# Changing a nanobody against a bacterial methyltransferase domain-containing protein

The target, a bacterial methyltransferase domain-containing protein: MQTDLWLARWIPLIKAQAPIPAVLELGSGPGDDSAYLVEQDIVRLTCTDVSPRALARCARAAPGALMVCHDLREPLPFAERSFDVGIASLCLHYFAWDKTEAILRDIGRSLTPGGILLCRLNSTRDVHYGAVGHEPVGRNYYLVDGFPKRFFDRESVDLLFAHGWERISIEELSIARYDKPKIVWEVILRQTNSGD

The starting nanobody, numbered sequentially along its chain: QVQLQESGGGLVQAGGSLRLSCAASGSIFSLYDIGWYRQAPGKLRELVAAILSDGGTRYADSVKGRFTISRDNAKNTVYLQMNSLKAEDTAVYYCNAYLRRRSGVDNYWGQGTQVTVSS

Computed backbone of the complex, before any changes:
Amino acid sequence: MQTDLWLARWIPLIKAQAPIPAVLELGSGPGDDSAYLVEQDIVRLTCTDVSPRALARCARAAPGALMVCHDLREPLPFAERSFDVGIASLCLHYFAWDKTEAILRDIGRSLTPGGILLCRLNSTRDVHYGAVGHEPVGRNYYLVDGFPKRFFDRESVDLLFAHGWERISIEELSIARYDKPKIVWEVILRQTNSGD
Amino acid sequence: QVQLQESGGGLVQAGGSLRLSCAASGSIFSLYDIGWYRQAPGKLRELVAAILSDGGTRYADSVKGRFTISRDNAKNTVYLQMNSLKAEDTAVYYCNAYLRRRSGVDNYWGQGTQVTVSS
């Protein structure tokens, strides 16, 4: 699926992190973003997802990338400072707030000093794939088809990244390539090493 | 510990050539991946070219065919030959030495050299 090339804008930034950046992709799914990264000559790519079936597809789409089956509820199976770049597109919204913060701290631990995180989060302004019609289980947090899903307004994006992250870009965008428009936050961050 | 010093920048007319040098002191230079980066005012720093410790090279699409990176490990120096220069190549050019260790990274930057391409 080539219709959602959100990473194209950020390839220069990804490549600026090292001569051969080590990239961690969380929630790789069937590998649409993974394939694009390989096409762009990202040669040290690790793809993670909880679904072994999705990773089997991802492995075919992104030849040469490492595949790691992993549940984000558990600590990341990587040494500290292993990656120059983290990517988390629409995969951080399944968890209670405290767990989400813990996952972000672990992502930060896995990044080199000054490493970057590129992520996308569901927006509360999404009227088609959003919260409308689902049972609330907390603030902006709903049971969607049996799974919890969090949606973010600007305040909650700012709160989630309040400590340990410098904001390179925060934009609320419409993704036109789904059956109907989907509204997401595109959030690009640099890890600070202050305040552990 | 590695210290990097760039040289060879300056003012050049469009279509001209420059050769940048990055001289390293300190640790064994041959183990490092070396990159040339550039940053124009108001823009994010971008990779221009890299030469890996194994000799492999990488280039930004905007410079392929015009720029050539090479290294001389005996002299602890990396070169960037820049041909067919364009106004959009105007930037501060930085040398970077990068080595991923078993735990952590070595990541050293030079102070930069200005390249200005006039029309």

All structures and outcomes here were computed rather than measured, so they remain unverified predictions.

## Step 1: R58Q

As I read the prediction, R58Q was a large loss for binding. In the starting design, our template, R58 in CDR2 formed a salt bridge with the target's D41. Glutamine is shorter and neutral, and the variant could not be placed reliably on the target. This binding arrangement probably depended on the charge pair.

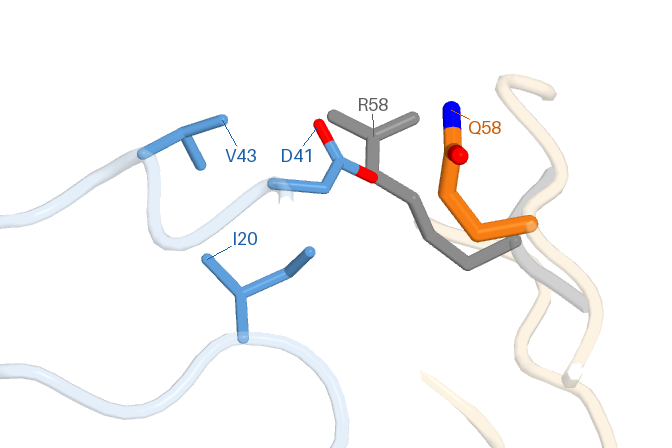
R58Q laid onto the earlier pose near target I20, D41 and V43, with the old side chain gray, the new one orange and target residues blue. These views use one predicted model apiece and draw its polar contacts as dashes; the text follows the consensus of the predictions, so the two can differ.

## Step 2: A50P and Y98N

Judged against the template, the predicted hold of the A50P, Y98N variant was far looser. A50 in CDR2 had rested on target P19, while Y98 in CDR3 covered target A18 and P19 and hydrogen-bonded to D84. No dependable pose emerged. Proline can distort a strand, and asparagine lacks tyrosine's ring and reach, so either change could have been responsible.

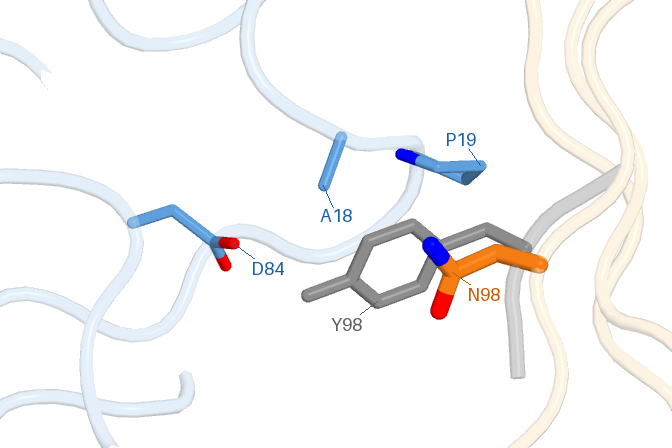
Y98N laid onto the earlier pose, with target A18, P19 and D84.

## Step 3: L52G

Once the binder acquired L52G, the modelled complex was far more stable. L52 in CDR2 had leaned on target I20, whereas glycine only grazed I20 and R44, and the binder shifted. Its D33 (CDR1) and D54 (CDR2) both gained salt bridges with target R44, and its A50 reached I20. In exchange, D33 left target P19, the framework's Y37 left target A16, and R58 lost its bridge to D41.

Leucine had apparently propped the binder away from a better fit, which shows that a hydrophobic contact can also be an obstacle. This variant became the template.

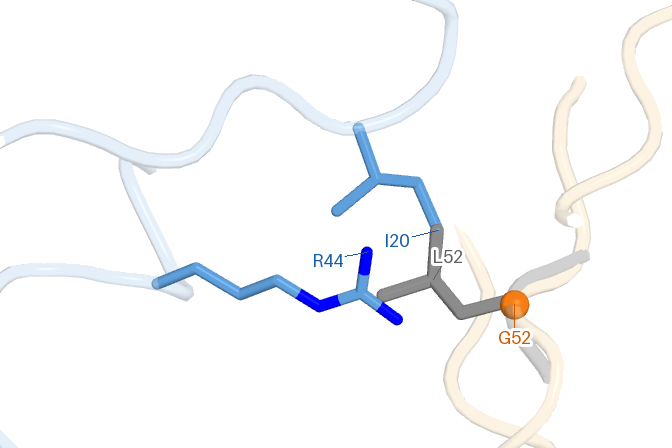
L52G, with the old binder laid onto the new pose beside target I20 and R44.

## Step 4: G104I

Consider G104I, which was predicted to hurt binding badly. G104 in CDR3 had only skimmed target R81 and P113, and with isoleucine there the binder found no convincing placement. So faint a contact does not explain the loss. The loop may have needed glycine's flexibility or its lack of bulk.

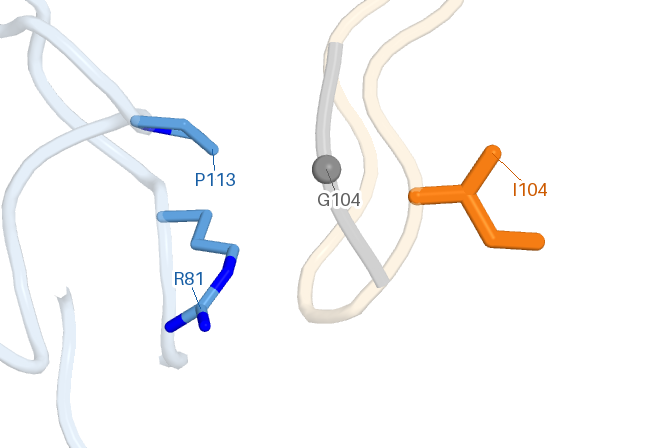
G104I laid onto the earlier pose, with target R81 and P113.

## Step 5: R58Q

The binder was changed by R58Q, this time alongside G52, with no net effect on predicted binding. In the shifted pose, R58 hydrogen-bonded to the target backbone at K15, A18 and P19, but also lay near K15's positive charge. Glutamine instead bonded to the backbone of target D41 and lay against V43. The framework's L47 gained contact with target P19, while binder D61 came near the like-charged D41.

Gains and losses seemingly cancelled, and the template kept R58. Compare step 1, where arginine had a salt bridge to lose: the cost of a change depends on the pose.

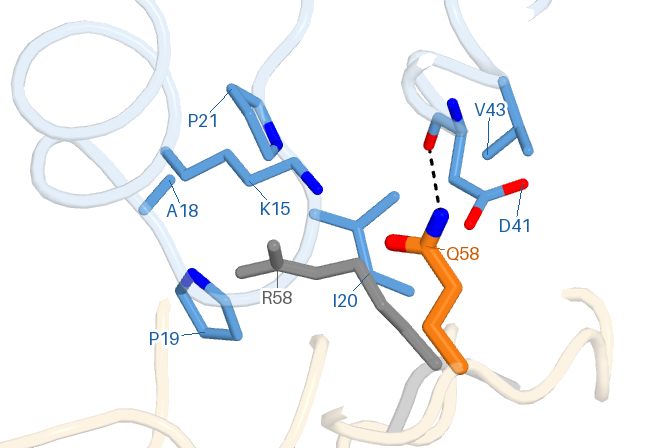
R58Q among target K15, A18, P19, I20, P21, D41 and V43.

## Step 6: S53A

The computed verdict on S53A was that it was inconsequential. Serine and alanine at this CDR2 position both merely brushed target R44, suggesting that the hydroxyl contributed little. The template kept S53.

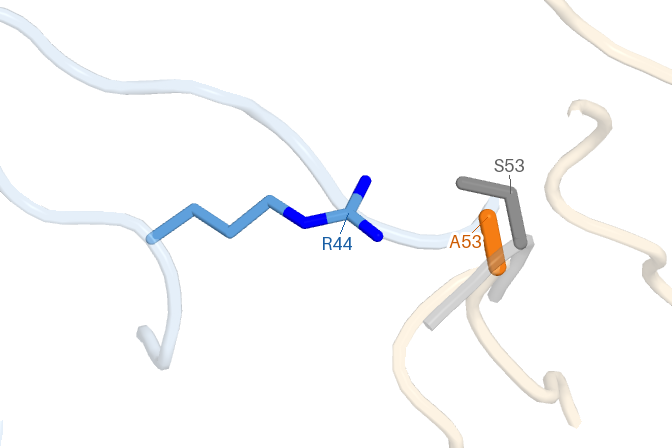
S53A beside target R44.

## Step 7: R100V and R102A

To my eye, R100V with R102A was a heavy loss for predicted binding. R100 in CDR3 had formed a salt bridge with target D84, hydrogen-bonded to the backbone of I20, and lain along A22, D84 and T112, despite the nearby positive R44. Binder R102 had bonded through its backbone to target R81.

The variant had no trustworthy pose. Valine offers neither arginine's charge nor its length, while alanine could in principle keep a backbone bond. That makes R100V the likelier cause, though the two were not separated.

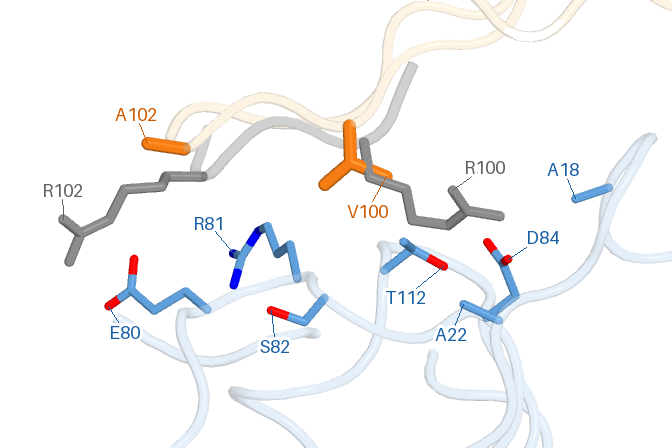
R100V and R102A laid onto the earlier pose, with target A18, A22, E80, R81, S82, D84 and T112.

## Step 8: A50Q

Next to the template, the A50Q variant had a much looser computed grip. The binder's A50 had nestled against target P19 and I20, and with glutamine no clear pose was found. A methyl group suits such a close, nonpolar spot, where a longer polar side chain probably could not fit. Proline may have spoiled the same fit in step 2.

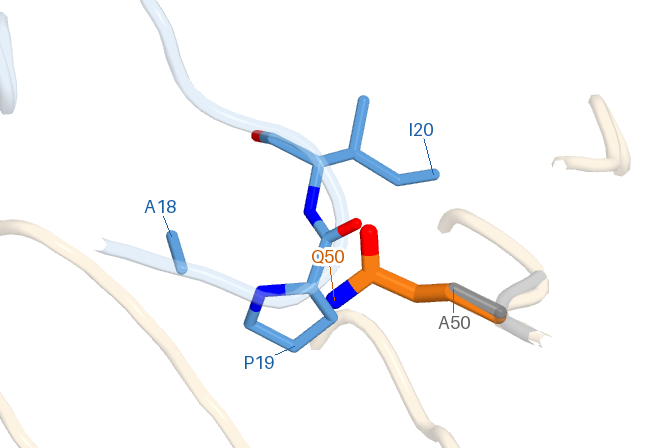
A50Q laid onto the earlier pose, with target A18, P19 and I20.

## Step 9: G52V

With G52V in the binder, the predicted complex was much less stable. Valine pressed on target I20, which glycine had hardly reached. Binder Y37 returned to target A16 and bonded to the backbone of A18, L47 met P19, and R58 moved clear of K15's charge. However, the binder's A50 lost target I20, and its D54 lost the salt bridge with R44.

Like the original leucine, valine seemed to hold CDR2 out of its preferred position. The template kept glycine.

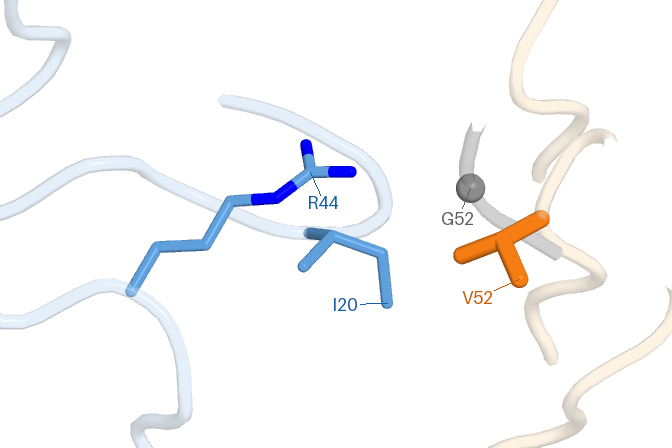
G52V beside target I20 and R44.

## Step 10: G35V

Take G35V, which greatly weakened binding in the model. G35, at the end of CDR1, had made only glancing contact with target P19, and the valine variant could not be positioned with any certainty. Glycine may have left room for the proline ring, or valine may have disturbed the binder itself.

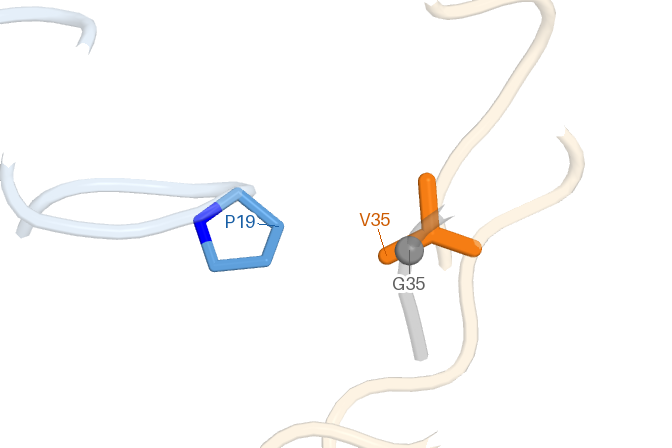
G35V beside target P19.

## Step 11: R101F

The binder was changed by R101F, and what followed was a predicted impairment. Both side chains at this CDR3 position scarcely reached target R81, so the differences lay elsewhere. Binder L47 gained target P19, and R58 gained V43 and moved away from K15, but R58 lost its bond to the P19 backbone and D54 lost its bridge to R44. Those polar losses may account for the result, though the contacts do not show how position 101 caused them.

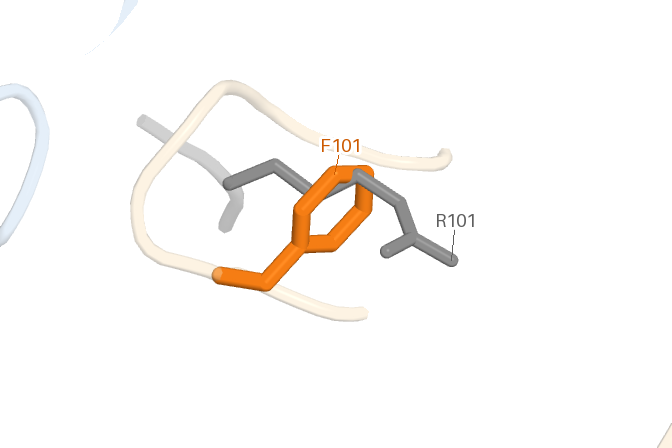
R101F, with no target residue close enough to be drawn.

## Step 12: I34M and G56I

The model's verdict on I34M with G56I was favorable. In CDR1, I34 had only brushed target P19, and methionine made no lasting contact. In CDR2, G56 had hardly reached target I20, whereas isoleucine settled against both I20 and V43. Binder R58 joined it on those residues and L47 met target P19, although the framework's K64 lost a salt bridge with target D41.

Covering the nonpolar I20 and V43 is the most plausible source of the gain, but neither change was tested alone. Both were carried into the new template.

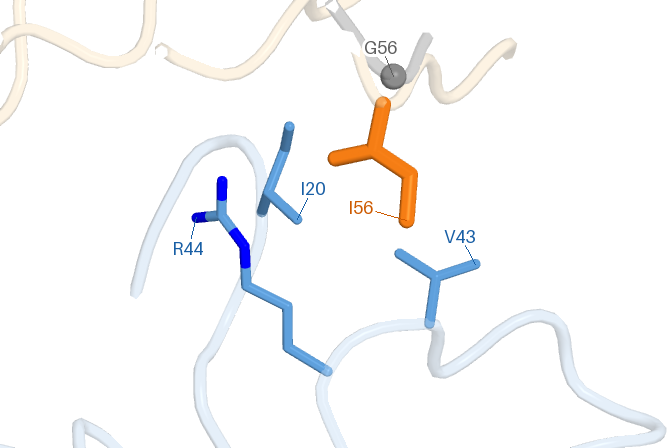
G56I with target I20, V43 and R44.

## Step 13: Y98F

The way I see it, Y98F was a loss for predicted binding. Phenylalanine kept the ring against target A18 and P19, but without the hydroxyl it lost both the hydrogen bond and the close contact with D84. Binder R100 also slipped off target A22, and R58 traded V43 for K15.

Tyrosine apparently did two jobs, covering a nonpolar loop and bonding to an acid. The asparagine of step 2 was poorly built for either.

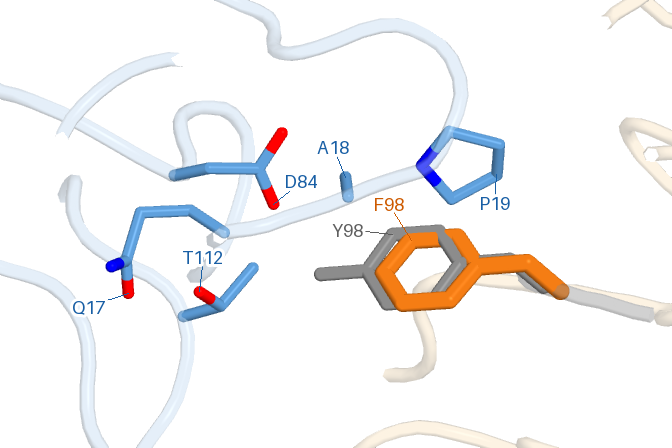
Y98F with target Q17, A18, P19, D84 and T112.

## Step 14: D54N and I56S

Compared with the template, the D54N, I56S variant was expected to hold the target far more loosely. Binder D54 had formed a salt bridge with target R44, while neutral asparagine kept no stable contact. Serine at 56 only grazed target I20, where isoleucine had covered I20 and V43, and binder R58 also came off I20. A charge pair and a hydrophobic contact vanished together, so their shares of the loss are unknown.

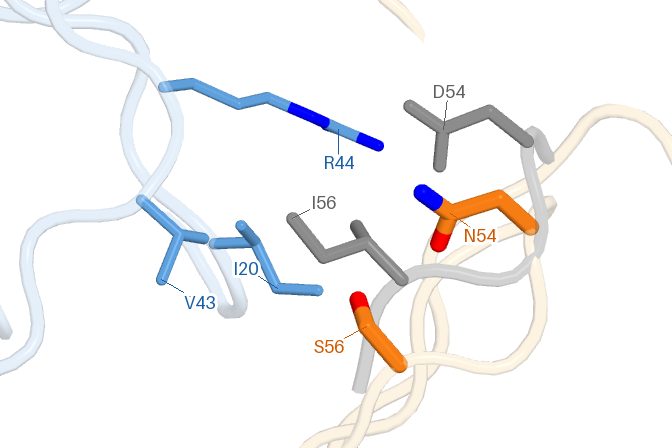
I56S and D54N with target I20, V43 and R44.

## Step 15: D33E and V105H

When the binder took on D33E and V105H, the computed complex became far less stable. D33 had formed a salt bridge with target R44, and V105 in CDR3 had rested on target T112. The variant yielded no reliable pose. Glutamate keeps the charge but may have been too long, while the larger, more polar histidine may have fitted poorly against T112. Either could explain the result.

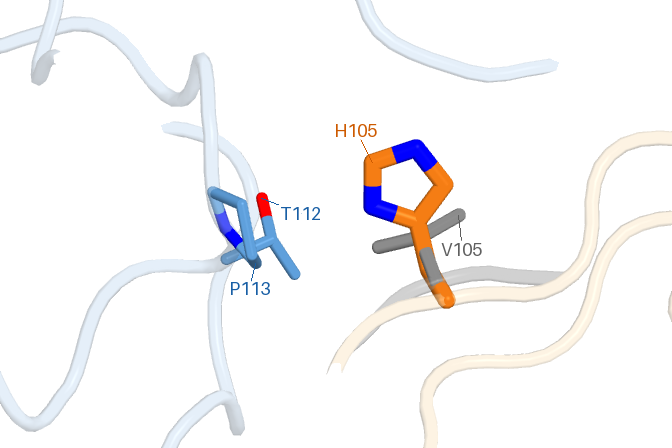
V105H laid onto the earlier pose, with target T112 and P113.

## Step 16: N96F and G104M

Now for N96F with G104M, which together were predicted to hurt binding. At the base of CDR3, phenylalanine lay against target P19, which N96 had only skimmed. M104 made no consistent contact, where glycine had brushed target R81 and P113. Binder R58 gained a bond to the backbone of target A18 and contact with P19, and K64 regained its bridge to D41. But L47 lost P19, I56 lost I20, and R58 lost V43.

The new ring may have displaced those contacts, or losing G104 may have been costly, as in step 4. The template kept N96 and G104.

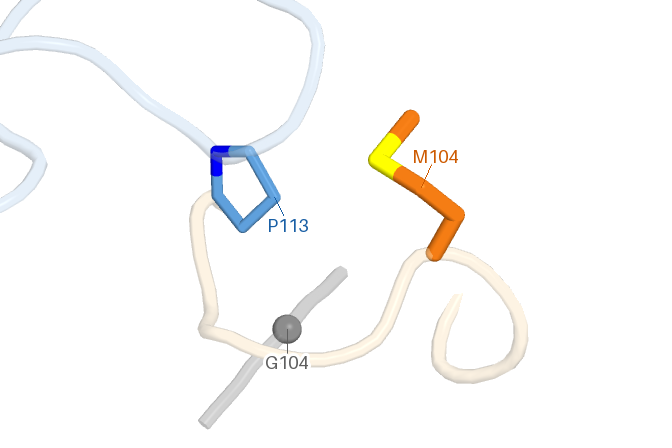
G104M, with the old binder laid onto the new pose beside target P113.

## The resulting design

The best design was the template from step 12, carrying I34M, L52G and G56I. It had a confidently modelled interface and was predicted to bind far better than the start.

Its sequence: QVQLQESGGGLVQAGGSLRLSCAASGSIFSLYDMGWYRQAPGKLRELVAAIGSDGITRYADSVKGRFTISRDNAKNTVYLQMNSLKAEDTAVYYCNAYLRRRSGVDNYWGQGTQVTVSS

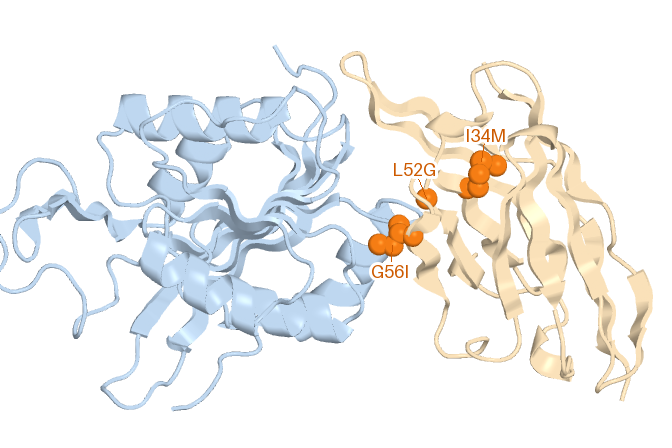
The whole final complex, with the target pale blue, the binder pale orange and side chains that differ from the start as orange spheres.

## What this target wants from a binder

The predictions favored nonpolar cover for the target's loop residues P19, I20 and V43. The binder supplied it with a small A50 against P19 and I20, L47 against P19, and a larger I56 against I20 and V43. R58 added to this cover, though glutamine served about as well in the one test made after the pose shifted.

They also favored partners for two target charges. R44 was met by the binder's aspartates at 33 and 54. D84 was met by the long, positive R100 and the hydroxyl of Y98, whose ring covered target A18 and P19. Nearby, the compact, nonpolar V105 rested on target T112.

Finally, the predictions favored glycine at binder positions 35, 104 and especially 52, where removing the side chain apparently let the R44 salt bridges form. They argued against bulk at those positions or at 50, against an aromatic ring at 101, and against giving up the polar links to target R44 and D84.